Side-chain changes in a minibinder against an elapid immunoglobulin V-set protein

The target was an immunoglobulin V-set domain-containing protein from Elapidae.

Target sequence: QCYLLWVMKWAFEFSKLSVDHLITKSGENVTFKYWSNSDVAVNRMTWERVQPDCVDLIIQCADSEMPVYGSDYQNRVECISESSILLRDVTASDYGMYRFSYHKVNGENGTGWIKLTTNSNGKLKESI

Starting binder sequence: SSPNNEDVIELLQIFLKQLSRLYRKLEEMYKKSSEEGKKKIKKLMEEVEVQKREVKEKIEKVKAQQ

A model of the two together, with the target as the first chain:
């Protein structure tokens, strides 16, 4: 279930590295999605939970195939579209870093990062 | 400053931890490998060390942009 993230220079262009921020509350469902050029269809995408000491598959979605579910996500995740998934019943352990990867029918690939967090990531409000 | 610099730094720190785990895994494989395999594994371990140095440099560069 837990595997190593292969982090090699050619796999990551450090000058283009960015992380999208997604905010949700515990107990809610959340939609992860990405944007790519819509002229070419995506035929496969993979979503992973990425932690310092562990990478877990969440789900792999492919056209005309049954999804491949990560063992810890079998009843909490589903493919919504060629570029989005639903994660149900978010808990505090779900906050953190996620990777998506996609493969288009023309051979183009893409990868990106999303940080899932709650309410402004610890921003405090004054109560006086 | 970039709107997601803190998130990028966090991701780069995750990369450092993952590279360290990869290095330790390669060390274990090195011990079990033939002499020919050891040469290939040592080259991979050297590449991991280069990558770790580059990630550390990028972290400092992103921090300097804050």
């Amino acid at each position: 279930q837990c595997y190593l993230l292969w982090v090699m220079k050619w796999a990551f262009e450090f000058s283009k590295l960015s992380v999208d921020h997604l905010i949700t509350k515990s107990g809610e469902n959340v939609t992860f999605k990405y944007w790519s050029n819509s002229d070419v269809a995506v035929n496969r995408m993979t979503w992973e939970r990425v932690q310092p000491d562990c990478v877990d598959l969440i789900i792999q979605c492919a056209d005309s195939e049954m999804p491949v579910y990560g063992s810890d996500y079998q009843n909490r995740v589903e493919c919504i579209s060629e570029s989005s998934i639903l994660l149900r019943d978010v808990t505090a352990s779900d906050y953190g870093m996620y990777r998506f990867s996609y493969h288009k029918v023309n051979g183009e690939n893409g990868t990106g990062w999303i940080k899932l967090t709650t309410n402004s990531n610890g921003k405090l409000k004054e109560s006086i | 400053s970039s709107p997601n610099n803190e998130d990028v730094i966090e991701l780069l720190q995750i990369f450092l931890k993952q590279l360290s785990r990869l290095y330790r895994k390669l060390e274990e494989m090195y011990k079990k490998s033939s002499e020919e395999g050891k040469k290939k594994i040592k080259k991979l371990m050297e590449e991991v060390e280069v990558q770790k140095r580059e990630v550390k440099e990028k972290i400092e560069k992103v921090k300097a942009q804050q």

All structures and binding effects described here came from computation, not from experiment.

The first mutant carried the binder mutations K17→S, E28→K and E47→Q, which together were predicted to boost binding. K17, on the first helix, had rested against target P52; serine kept that contact and added a hydrogen bond to the proline's backbone, although binder Q18 and K58 each lost a backbone hydrogen bond. Position 28 stayed clear of the target, and position 47 lost a marginal contact with target M8. Serine was a plausible but unproven source of the gain. This mutant became the running best.

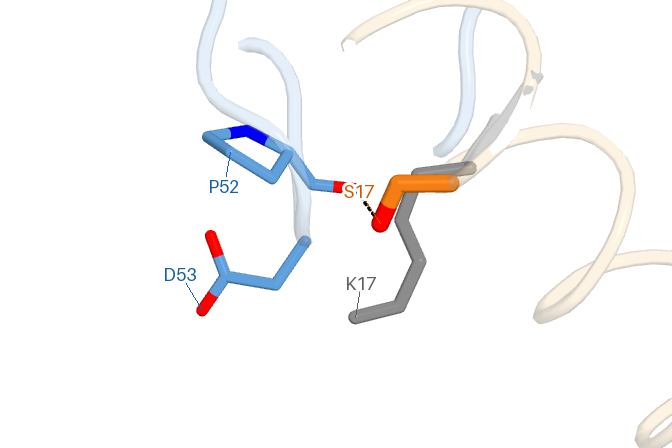
K17→S beside target P52 and D53, with the old side chain gray, the new one orange and target residues blue. These views use one predicted model apiece and draw its polar contacts as dashes; the text counts only contacts that most of the models share.

With L22→T, Q51→N and K52→M, predicted binding was about the same, and the running best was retained. Binder T22 settled against target W6, whereas the shortened residue 51, on the second helix, let go of target M8 and only grazed W6. Neither residue at binder position 52 engaged the target. These small gains and losses may have cancelled.

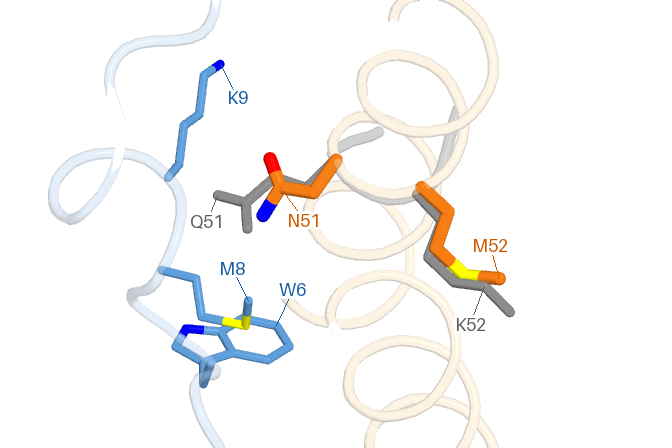
Q51→N and K52→M, with target W6, M8 and K9.

E10→R with L11→F was predicted to diminish binding greatly, and the mutant could not be placed reliably on the target. Binder E10 had formed a salt bridge with target K115, while L11 had nestled among target L17, V19, M97 and W113. Arginine would bring like charges together and phenylalanine might crowd the hydrophobic patch, so either could have been responsible.

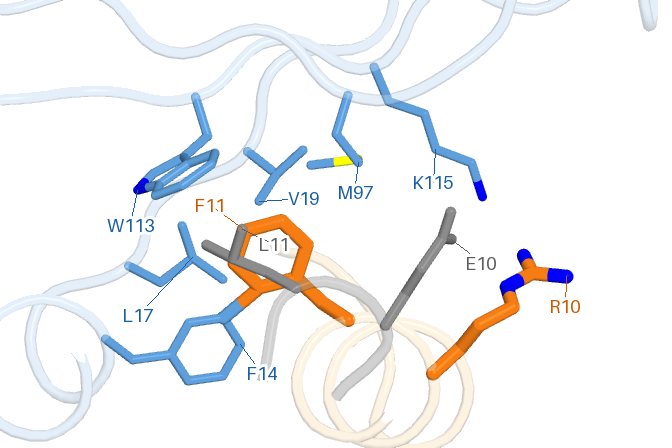
L11→F and E10→R, with target L17, V19, M97, W113 and K115.

Predicted affinity was lower for V8→I with Q18→S. Binder I8 met target L17 and S18 just as valine had. Binder Q18, however, had lain against target L4 and P52 and hydrogen-bonded to the backbone of target Q51, and serine only brushed this region. Binder S17 also lost its hydrogen bond. The likelier explanation was that serine left the site underfilled.

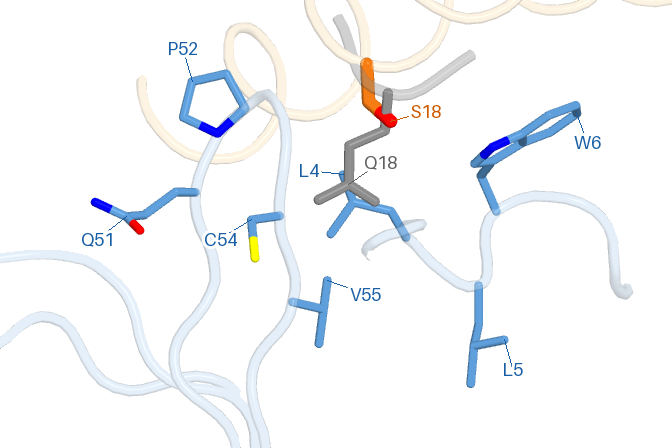
Q18→S, with target L4, W6, Q51 and P52.

The combination of V8→I, Q51→N and V62→T left predicted binding essentially unchanged and was not kept. Binder I8 still touched target L17, N51 gave up target W6 and M8, and position 62 remained away from the interface. The apparent tolerance of isoleucine here pointed further to Q18→S as the cause of the preceding loss.

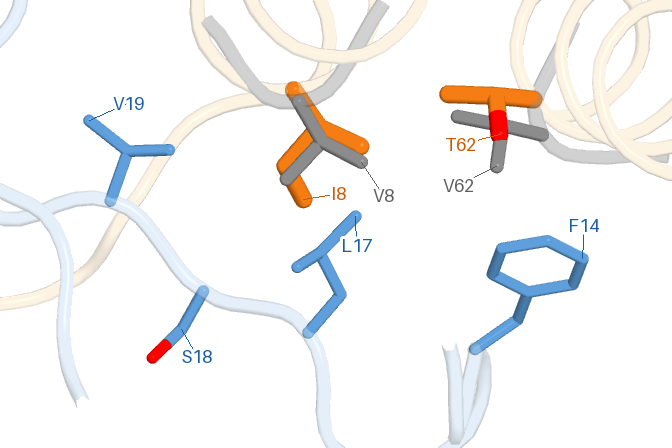
V8→I and V62→T, with target F14, L17, S18 and V19.

A mutant bearing N4→T, E10→Q and I14→W was far less likely to bind, by the model, and yielded no dependable complex. Binder N4 had hydrogen-bonded to the backbone of target V19, E10 had paired with target K115, and I14 had fitted against target P52 and M97. Neutralizing the acid or forcing an indole into the isoleucine's place could each have been costly.

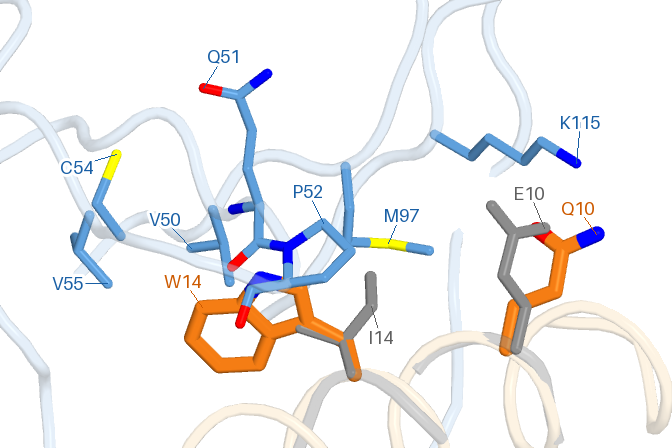
I14→W and E10→Q laid onto the earlier design's pose, with target V50, P52, M97 and K115.

For Q18→L with E54→R, predicted binding was stronger. Binder L18 gave up the glutamine's hydrogen bond but spread across target V7, P52, D53, C54 and V55, suggesting that this site rewarded nonpolar coverage more than a polar bond. On the second helix, R54 reached target F12, where glutamate had only skimmed target A11. Their separate contributions were unresolved, and both passed into the new running best.

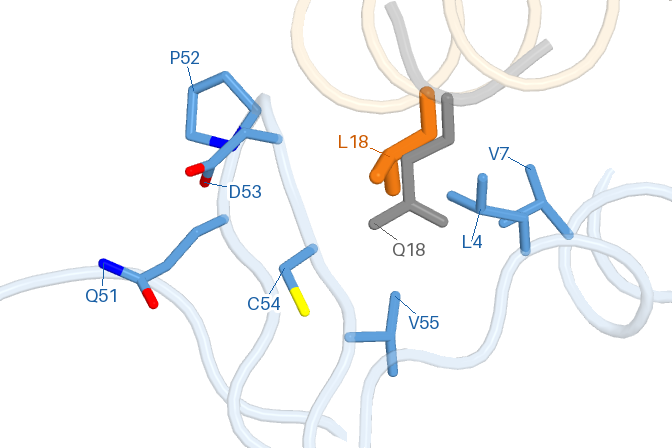
Q18→L, with target V7, P52, D53, C54 and V55.

Predicted affinity was much lower with D7→Y and Q51→F, for which no credible binding arrangement emerged. Binder D7 had touched target V19, hydrogen-bonded to H21 and formed a salt bridge with K115, a combination that a bulky, neutral tyrosine was unlikely to reproduce. Phenylalanine also added bulk where binder Q51 had met target M8 and A11.

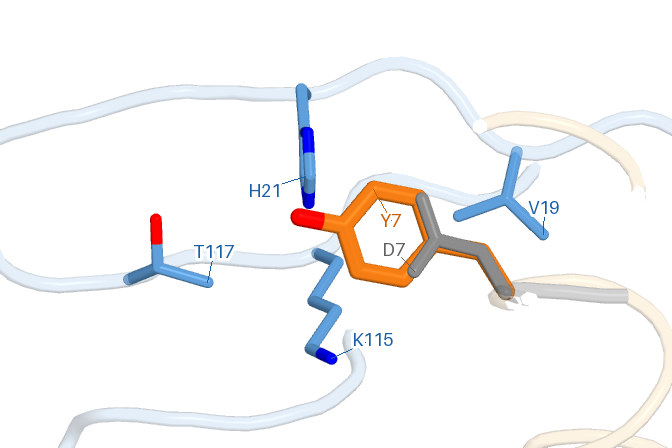
D7→Y laid onto the earlier design's pose, with target V19, H21 and K115.

D7→L with L11→W was predicted to diminish binding severely, again leaving the binder's placement uncertain. Leucine could make neither of the aspartate's polar bonds to target H21 and K115. Tryptophan, one turn along the helix, was probably too large for the space between target V19, M97 and W113.

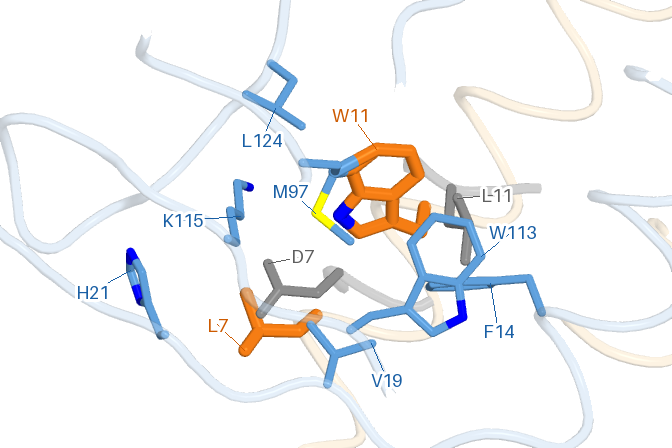
L11→W and D7→L, with target V19, H21, M97, W113 and K115.

Predicted binding was far weaker for L11→F with S17→R. Binder F11 kept target L17, M97 and W113 but exchanged V19 for W10, and binder F15 lost target W113, as though the added ring had displaced its neighbor. R17 still touched target P52 but lacked the serine's hydrogen bond. Every aromatic tried at position 11 had thus accompanied a large predicted loss, though never as the sole mutation.

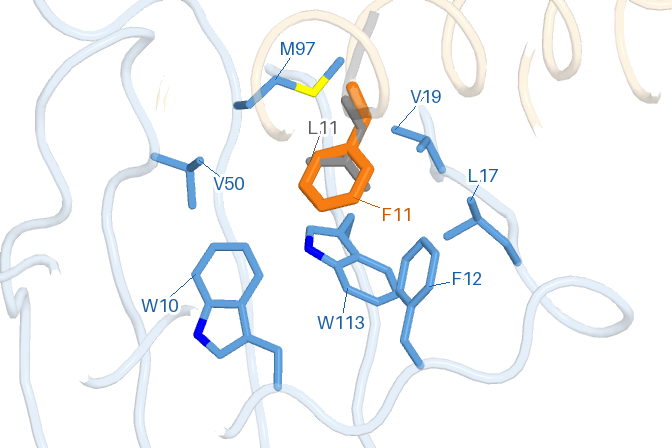
L11→F, with target W10, L17, V19, M97 and W113.

N4→Y, S17→Y and Q51→W made the binder much less likely to bind, by the model. The tyrosines removed the hydrogen bonds from binder positions 4 and 17 to the backbones of target V19 and P52, respectively. Binder W51 lay against target M8 and F12, while binder V48 lost M8. The new aromatic surface apparently did not repay these losses.

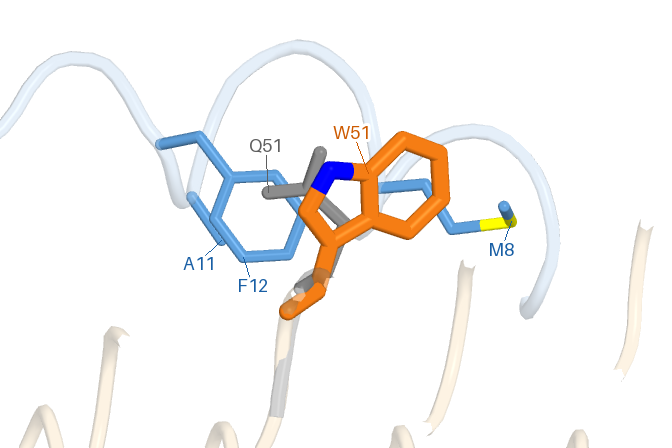
Q51→W, with target M8, A11 and F12.

L22→V with R54→Q had little effect on predicted affinity and was not adopted. Binder V22 held target L4 and M8 but no longer reached L5. Q54 lost target F12, while binder Q51 gained a hydrogen bond to the backbone of target M8. Arginine at position 54 therefore seemed dispensable, which indirectly favored L18 as the source of the earlier gain.

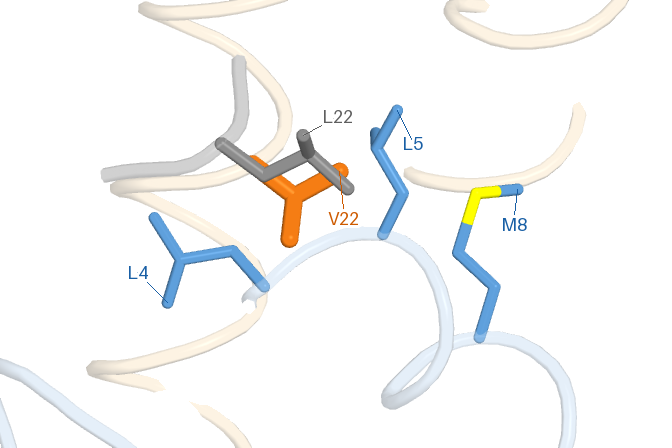
L22→V, with target L4, L5 and M8.

Predicted binding also held steady with E10→D, L19→K and V48→L, so the running best stood. Binder D10 preserved the salt bridge to target K115, suggesting that charge mattered more than length there. K19 kept the contact with target V7 and added a hydrogen bond to its backbone, and L48 met target M8 as valine had.

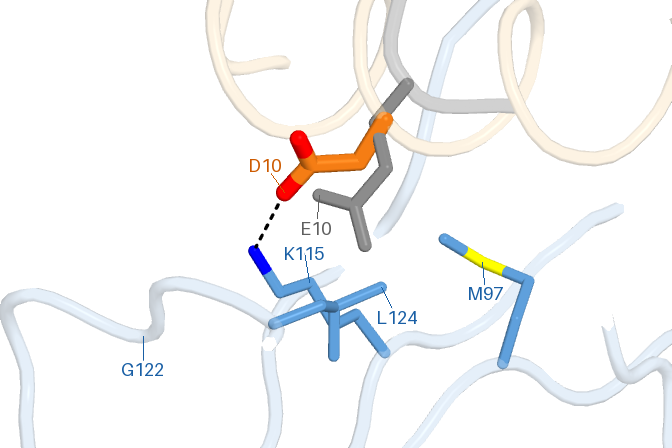
E10→D, with target M97 and K115.

Together, L12→F, I14→L and R54→H were predicted to diminish binding sharply. Binder F12 retained target F14 and L17, and binder L14 retained target Q51 and P52 while adding M97. H54 left the interface, and binder V8, L11 and L22 lost target S18, V19 and L5, respectively. A shift of the first helix was possible, but the contacts did not account for so large an effect.

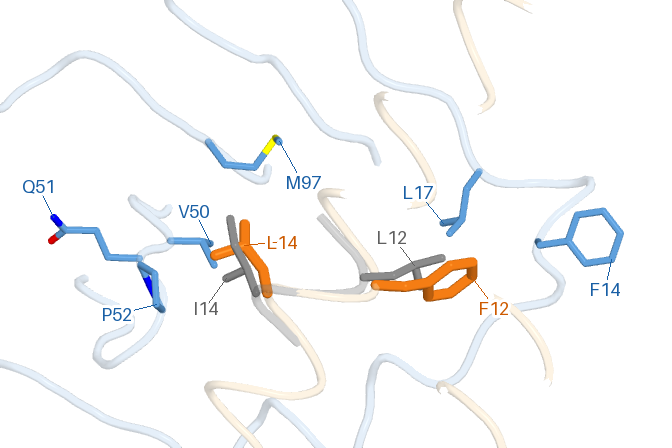
I14→L and L12→F, with target F14, L17, Q51, P52 and M97.

With Q51→V and K58→H, the binder was about as likely to bind, by the model, and neither mutation was carried forward. Binder V51 kept target M8 but not A11. H58 reproduced both the lysine's packing against target F14 and its hydrogen bond to that backbone, so lysine itself did not appear essential.

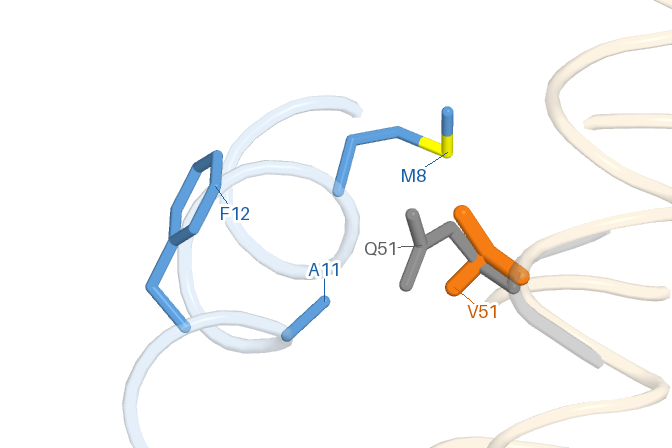
Q51→V, with target M8, A11 and F12.

Predicted affinity was far lower for L18→Y, Q47→L and K58→R. Binder Y18 touched more of the target than leucine had, adding W6, W10 and Q51 and hydrogen-bonding to the backbones of Q51 and C54. Yet binder I14 and S17 lost packing against target Q51 and P52, respectively, so the ring may have wedged them away. Binder L47 gained target M8, while R58 lost the hydrogen bond to target F14. A broader set of contacts did not necessarily mean a better fit.

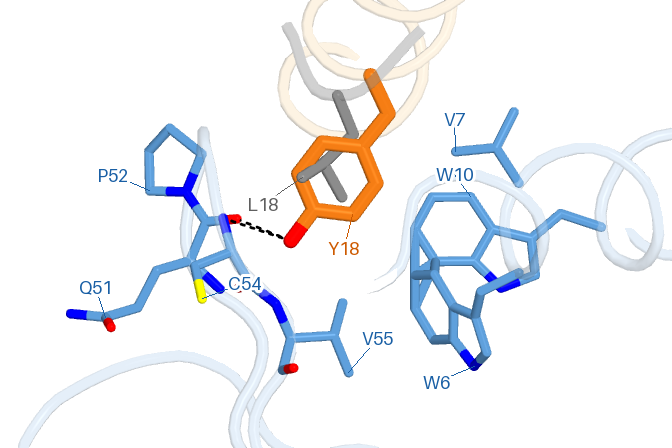
L18→Y, with target W6, V7, W10, Q51, P52, C54 and V55.

P3→Q, F15→I and Q51→N gave stronger predicted binding. Binder I15 kept target W10 and W113 while releasing F14, and binder I14, L18 and L19 gained target V50, W10 and F12, respectively. N51 moved from target M8 and A11 to F12, and Q3 only grazed target H21. Since N51 had appeared earlier without evident benefit, the smaller residue 15 may have let the helix seat more closely, although no mutant isolated it. This became the running best.

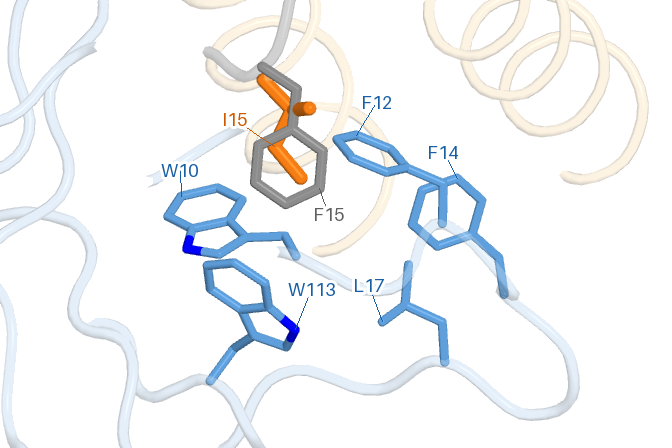
F15→I, with target W10, F12, F14 and W113.

For D7→L, L12→A and K25→Q, predicted binding was weaker. Binder L7 lay against target V19, H21 and K115 without the aspartate's hydrogen bond or salt bridge, although binder Q3 now bonded to H21. A12 lost target L17, Q25 largely withdrew from target L4, and binder I15 lost target W113. Both polar and hydrophobic losses could have contributed, and the mutations were discarded.

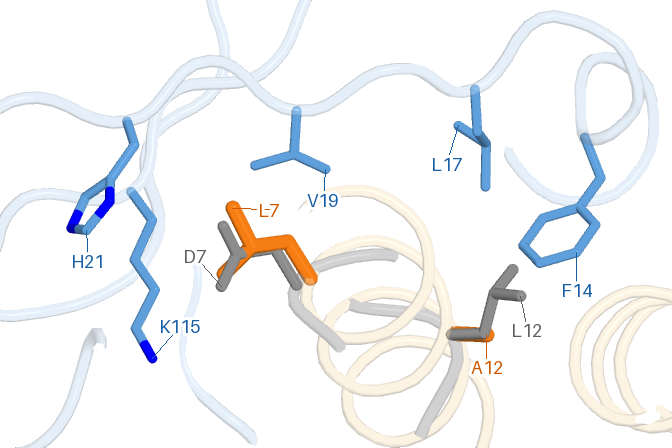
D7→L and L12→A, with target F14, L17, V19, H21 and K115.

The best design overall combined P3→Q, F15→I, K17→S, Q18→L, E28→K, E47→Q, Q51→N and E54→R. Its interface was modelled with confidence, and its predicted binding was far stronger than that of the starting binder.

Final binder sequence: SSQNNEDVIELLQIILSLLSRLYRKLEKMYKKSSEEGKKKIKKLMEQVEVNKRRVKEKIEKVKAQQ

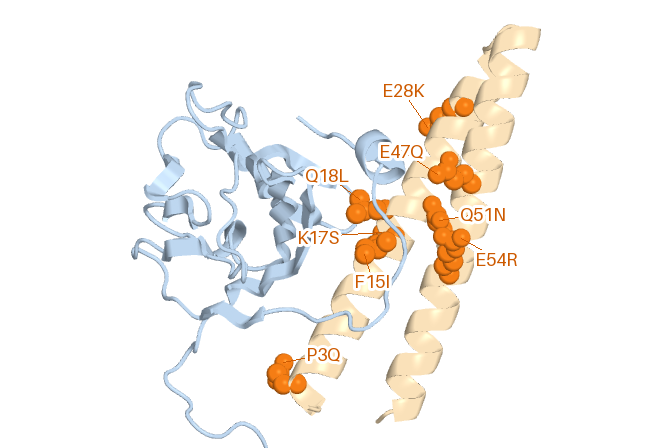
The whole final complex, with the target pale blue, the binder pale orange and side chains that differ from the start as orange spheres.

For this target, the predictions favored a first helix with a face of medium-sized aliphatic side chains. Binder L11 met target L17, V19, M97 and W113, and L12 covered target F14 and L17. Binder I14 lay along target V50 to P52, I15 met target W10 and W113, and L18 covered target P52 to V55. The preferred polar residues were aspartate at binder position 7, facing target H21 and K115, either acid at position 10 for K115, and a small serine at position 17 to bond with the backbone of target P52.

Binder positions 19 and 22 and the second helix covered the target's stretch from L4 to F14 and were more permissive, accepting several aliphatic or polar replacements. The predictions argued against removing either acid, shrinking position 18 to serine, or introducing large aromatic residues at positions 4, 7, 11, 12, 14, 17, 18 or 51. Because mutations were always tested in groups, these preferences were inferences, best supported where they recurred, as at positions 7, 10 and 11.